# Side-chain variants of a minibinder against a PilT domain protein

The starting design is a 63-residue minibinder with two main helices joined by a loop, and it has no reliably predicted placement on its target, a PilT protein domain-containing protein. All structures and binding outcomes here are computed rather than measured.

Target sequence, possibly a single domain of the protein: MYVETDFLLALLKDSDWLQAEAKAALDEHEVETSILAYAELFLLLDDYDVDRVRAISNLVELVPVRPEEHSQAVLKAVKYQDEHGMTNFDSLHAGMVDTWETPVLGSERDYDDLEIERIPLEPTNEESE

Starting design: QFRFFEEGLSPEERRENFEDFMREFVSELLSVLRYGVSSPEALSRVLWFGARILEEFLEALRQ

Each variant is made from the working design, the best so far, and compared with it. Target residues are labelled as such, and all others belong to the binder.

## The loop and its flanking helices

The first variant has phenylalanine in place of Val37 in the loop and glutamate in place of Ser44 in helix 2. Without a settled pose, neither old residue has identifiable contacts. Swapped into the starting design, the pair greatly boosts predicted binding, and this becomes the working design.

Phe37 nestles against target Ala77, Val78, Gln81, Asn88, Ser91 and Leu92. Glu44 meets target His70 and Ser71, though near the like charge of target Glu69. The ring plausibly anchors the loop by filling space that valine cannot, but the substitutions arrive together and share the credit.

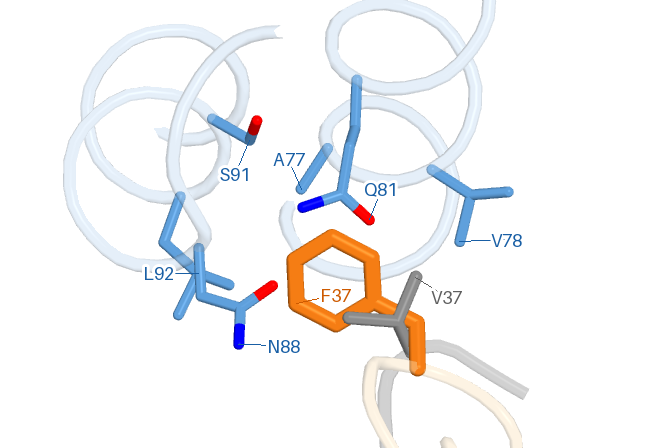
Phenylalanine (orange) in place of Val37 (gray), with target Ala77, Val78, Gln81, Asn88, Ser91 and Leu92 (blue). Only one of the repeated predictions is pictured each time, with dashes for its possible hydrogen bonds; the text goes by what most predictions agree on, which may be fewer bonds.

Next come leucine in place of Val26 and aspartate in place of Trp48. Val26, in helix 1, rests on target Ala39, Phe42 and Leu43, and Trp48, in helix 2, on target Glu68 and His70. In the model, these render the binder far less sticky toward the target, and the variant is set aside.

Leu26 keeps valine's partners, and Asp48 hydrogen-bonds to target His70, including its backbone. Elsewhere, Arg15 loses its salt bridge to target Asp51, Leu54 leaves target Tyr38, and Glu44 moves from target Glu69. A bulkier residue at 26 may shift how the helices sit.

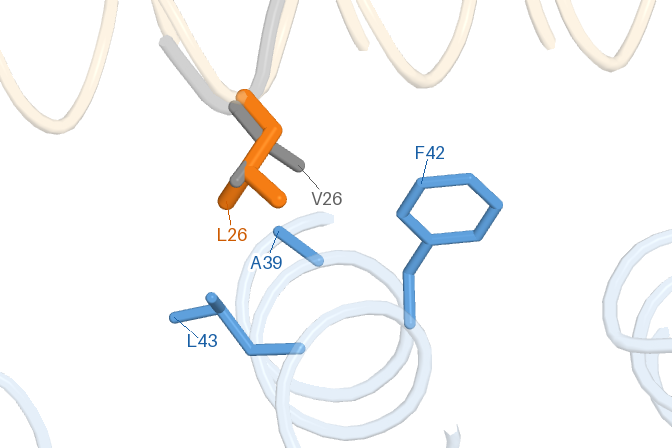
Leucine in place of Val26, with target Ala39, Phe42 and Leu43.

Isoleucine in place of Leu54 alters a helix 2 residue lying against target Ile35, Tyr38, Val60 and Val65. This variant is expected to leave the binder far less able to bind, so leucine stays. No dependable pose emerges. Both residues are hydrophobic and equal in size, so shape is the likely cause: isoleucine branches nearer the backbone and may fit this patch poorly.

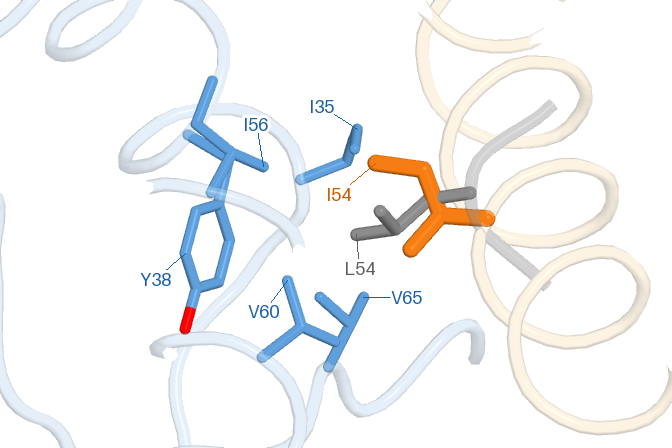
Isoleucine in place of Leu54, with target Ile35, Tyr38, Ile56, Val60 and Val65.

Another variant combines asparagine in place of Arg15 with aspartate in place of Trp48. Arg15, in helix 1, touches target Val53 and forms a salt bridge with target Asp51, while Trp48 lies on target Glu68 and His70. With this pair, the modelled complex seems more tightly bound, and both substitutions join the working design.

Asn15 keeps the contact with target Val53 without the bridge, Asp48 hydrogen-bonds to target His70, and Glu44 is no longer close to target Glu69. The hydrogen bond and eased repulsion may help, but the Leu26 variant has them too, which points to Leu26 as that variant's likelier liability.

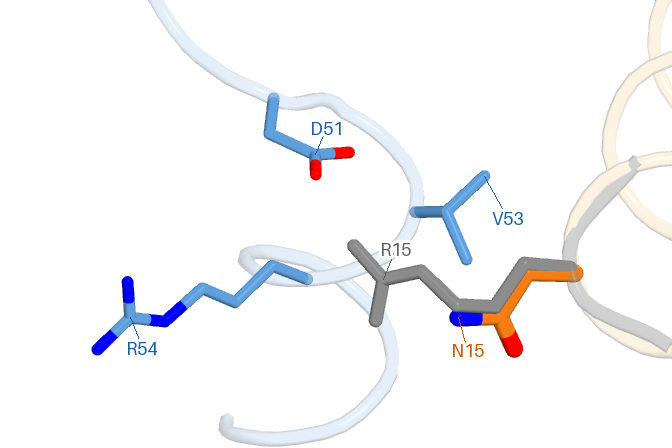
Asparagine in place of Arg15, with target Asp51, Val53 and Arg54.

## The loop and the surface around target Phe42 and Ile35

Proline in place of Glu19 is paired with valine in place of Phe37. Glu19, in helix 1, touches target Phe42 and Val53 and forms a salt bridge with target Arg52. Phe37 occupies the patch around target Val78 and Leu92. Computed for this pair: much weaker binding, so neither is kept.

The binder no longer settles anywhere convincingly. Proline cannot form the bridge and probably distorts the helix, while valine gives up the ring's broad packing. Either could be enough.

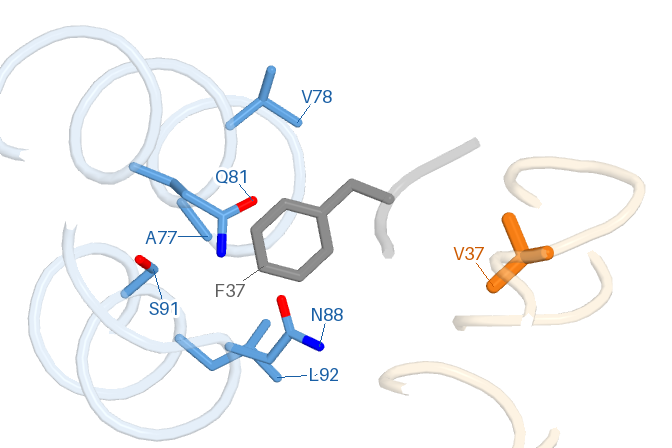
Valine in place of Phe37, overlaid on the earlier design's pose, with target Ala77, Val78, Gln81, Asn88, Ser91 and Leu92.

Arginine in place of Glu19 comes with lysine in place of Leu47. Glu19 is the charge partner of target Arg52, and Leu47, in helix 2, sits against target Ile35 and His70. Swapped into the working design, they severely impair predicted binding and are dropped.

The pose is too uncertain to give new contacts. Arginine would presumably repel target Arg52, and lysine would bring a charge against the nonpolar target Ile35.

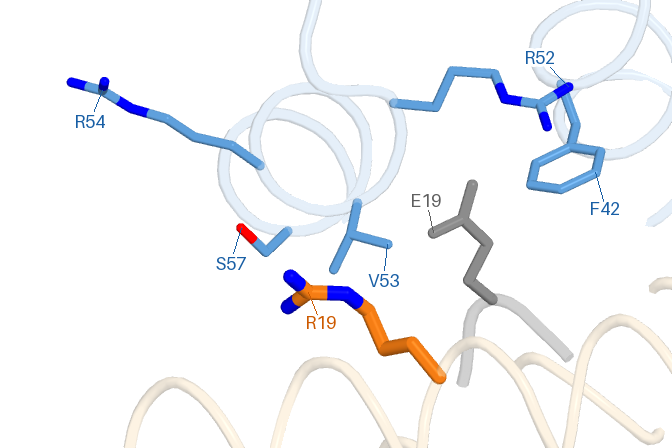
Arginine in place of Glu19, overlaid on the earlier design's pose, with target Phe42, Arg52, Val53, Arg54 and Ser57.

The next variant has valine in place of Arg23 and methionine in place of Phe57. Arg23, in helix 1, leans on target Phe42 near the like-charged target Arg52, and Phe57, in helix 2, covers target Ser57. As modelled, they make the binder much less sticky, and the working design stands.

Val23 still touches target Phe42 without the repulsion, but Met57 finds no lasting partner. Asp48 gains a hydrogen bond to the backbone of target His70, while Glu19, Leu33 and Leu54 lose target Phe42, Phe89 and Tyr38, respectively. Looser packing along both helices probably outweighs the charge relief.

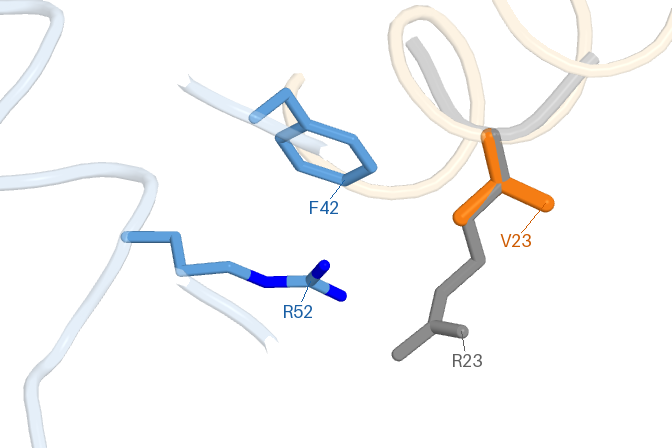
Valine in place of Arg23, with target Phe42 and Arg52.

Alanine in place of Leu47 shortens the side chain that meets target Ile35 and His70. This variant is predicted to leave the binder far less able to bind, and leucine is retained. The complex has no trustworthy arrangement. Because alanine suits helices well, the loss of hydrophobic bulk is the likely explanation.

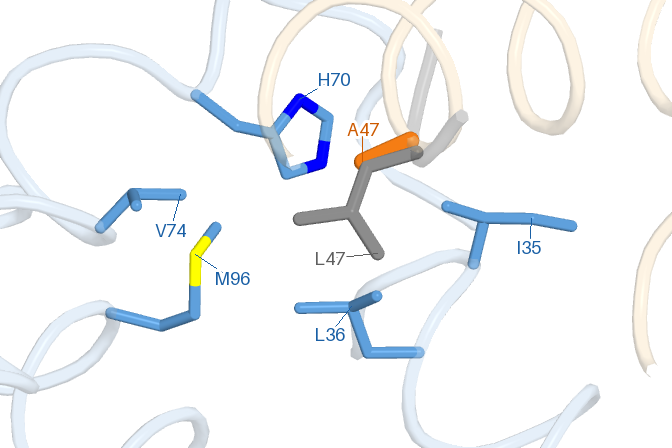
Alanine in place of Leu47, with target Ile35, Leu36, His70, Val74 and Met96.

Glutamate in place of Phe25 accompanies histidine in place of Gly36. Phe25, in helix 1, covers target Ile35 and Ala39, while Gly36, in the loop, just grazes target Asn88. With these, the computed complex seems far more loosely bound, and both are discarded.

Again the binder cannot be placed reliably. A carboxylate is probably costly on this nonpolar surface, and the loop may need glycine's flexibility, but the effects cannot be separated.

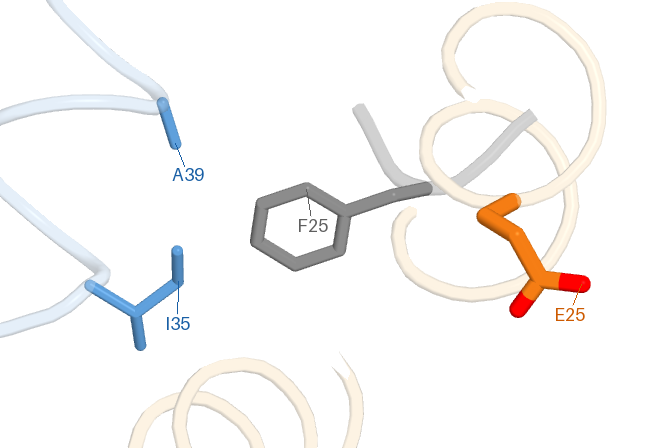
Glutamate in place of Phe25, overlaid on the earlier design's pose, with target Ile35 and Ala39.

Methionine in place of Leu47 and histidine in place of Leu61 both fall in helix 2. Leu47 contacts target Ile35 and His70, and Leu61 target Ser57. The calculation gives weaker binding for this variant, so both leucines remain.

Met47 keeps the same partners, His61 makes no steady contact, and Leu33 slips off target Leu92. Methionine seems better tolerated at 47 than alanine or lysine, probably because it is large and nonpolar, though either substitution could cause the decline.

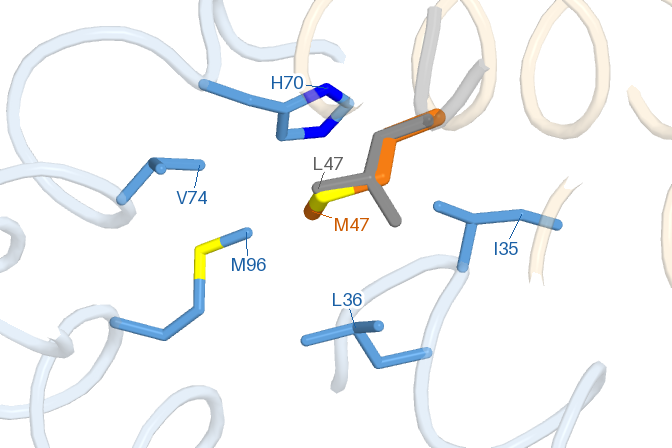
Methionine in place of Leu47, with target Ile35, Leu36, His70, Val74 and Met96.

## The helices around target Val74 and Val53

Alanine in place of Leu30 is combined with arginine in place of Pro40. Leu30, in helix 1, touches target Leu43 and Phe89, and Pro40, early in helix 2, only brushes target Val74. Swapped into the working design, they do not appreciably alter predicted binding and are not carried forward.

Ala30 has no persistent contact, Arg40 lies against target Val74, and the binder's Leu43 loses target Leu92. The gain may offset the losses, or these contacts may simply matter little.

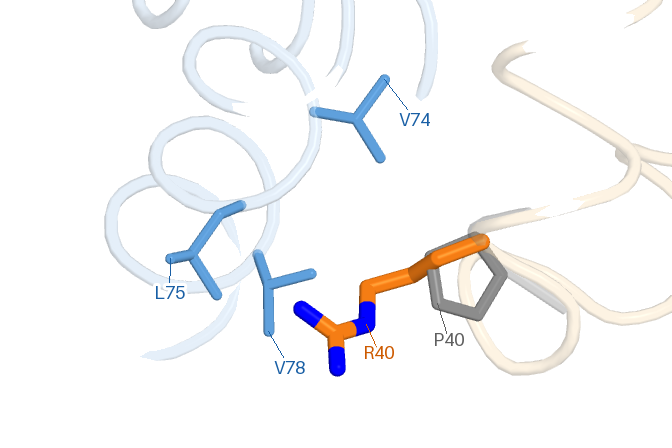
Arginine in place of Pro40, with target Val74, Leu75 and Val78.

Aspartate in place of Asn15 puts a negative charge on the residue touching target Val53. In the prediction, the binder is about as sticky as before, and asparagine stays. Asp15 makes the same contact, which suggests that similar shape is enough to preserve it.

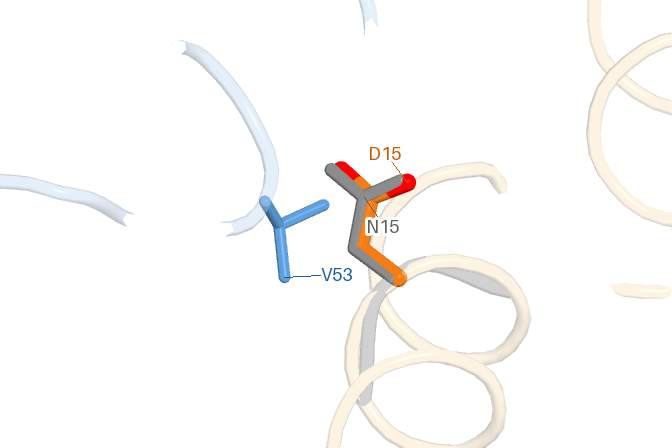
Aspartate in place of Asn15, with target Val53.

Lysine in place of Phe18 comes with serine in place of Leu58. Phe18, in helix 1, rests on target Val53 and Ile56, while Leu58, in helix 2, scarcely reaches target Val60 and Glu61. The variant is expected to be much less able to bind and is set aside.

Lys18 retains only target Val53, Phe57 picks up target Ile56, and Ser58 hydrogen-bonds to target Glu61. Trading an aromatic ring for a charge on a hydrophobic patch is a plausible cause, although serine may contribute.

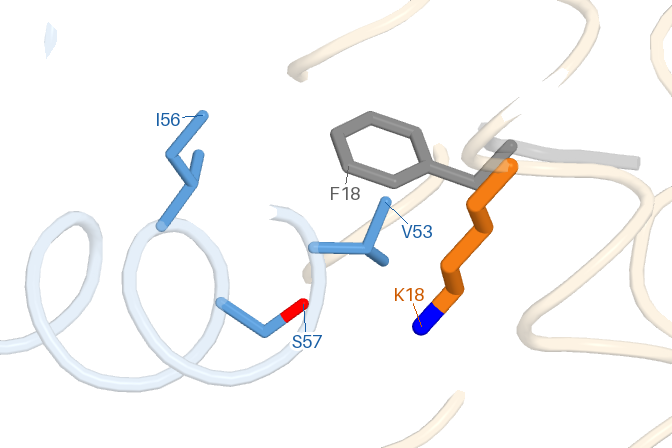
Lysine in place of Phe18, with target Val53, Ile56 and Ser57.

Tryptophan in place of Val26 is paired with leucine in place of Glu44. Val26 sits against target Ala39, Phe42 and Leu43, and Glu44 now meets target Ser71 and Val74. With this pair, the modelled complex seems much more loosely bound, and neither is adopted.

No clear pose remains. Together with the Leu26 variant, this suggests limited room at 26, though both variants carry a second substitution and losing Glu44 may also matter.

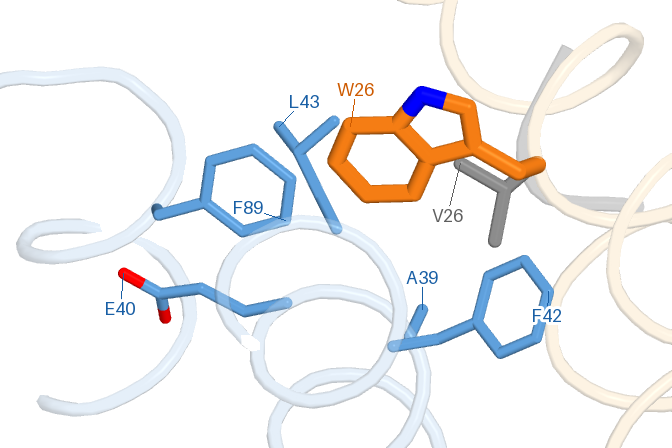
Tryptophan in place of Val26, with target Ala39, Glu40, Phe42, Leu43 and Phe89.

## Helix 2 beside target Glu61

Arginine in place of Leu58 replaces a residue in only glancing contact with target Val60 and Glu61. Computed for this substitution: tighter binding, and Arg58 enters the working design.

Arginine lies against both target residues and forms a salt bridge with target Glu61. Its long aliphatic stem probably supplies the packing, while its charged tip complements the acid.

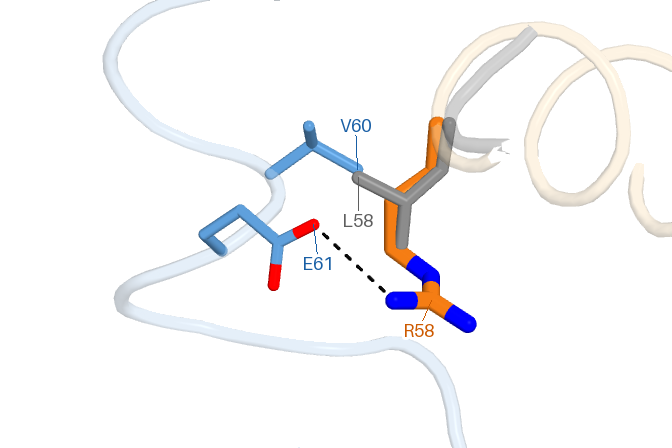
Arginine in place of Leu58, with target Val60 and Glu61.

Asparagine in place of Arg62, one helical turn along, changes a residue that also forms a salt bridge with target Glu61. Swapped into the working design, it leaves predicted binding essentially unaltered, and Arg62 stays. Asn62 hydrogen-bonds to the same glutamate, which may suffice while Arg58 supplies the opposite charge.

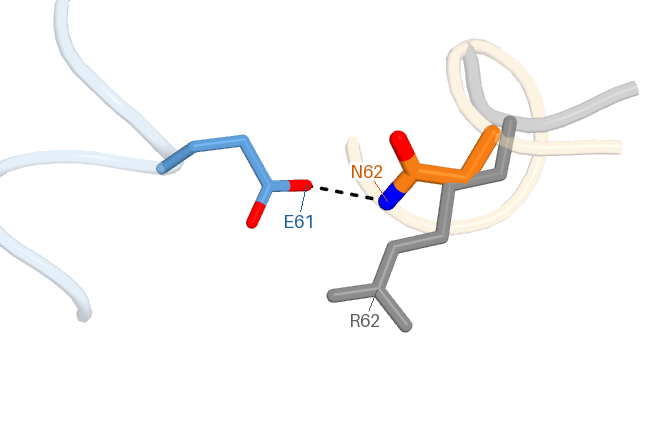
Asparagine in place of Arg62, with target Glu61.

## The whole interface

The best design overall carries Asn15, Phe37, Glu44, Asp48 and Arg58. It has a confidently modelled interface and is predicted to bind far better than the start.

Final design: QFRFFEEGLSPEERNENFEDFMREFVSELLSVLRYGFSSPEALERVLDFGARILEEFREALRQ

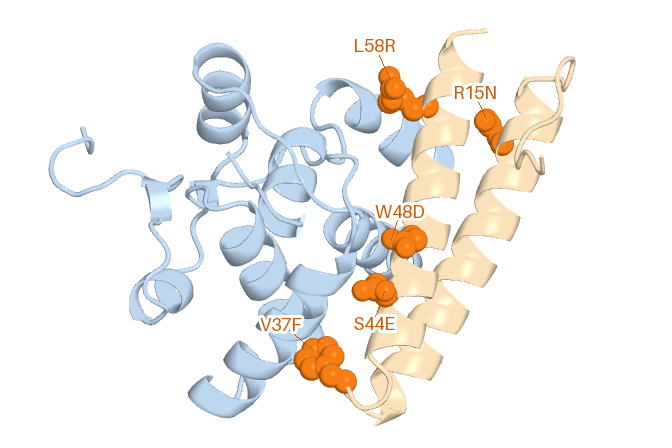
The final complex, with the target in pale blue, the binder in pale orange and the side chains that differ from the start as orange spheres.

The predictions favor a closely fitted hydrophobic face spanning both helices and the loop. The clearest evidence is for leucine at 54, against target Ile35, Tyr38, Val60 and Val65, and a large nonpolar residue, preferably leucine, at 47. Paired substitutions also support aromatic rings at 37, near target Val78 and Leu92, and at 18 and 25, along with a compact valine at 26 and retention of Arg23, Phe57 and Leu61.

Around that face, they favor arginine at 58 beside target Glu61 and, less certainly, glutamate at 19 beside target Arg52 and a hydrogen-bonding aspartate at 48 beside target His70. Positions 15, 30, 40 and 62 appear more forgiving. They disfavor charges on the hydrophobic patches, extra bulk at 26, a shortened side chain at 47, branching near the backbone at 54 and proline within helix 1.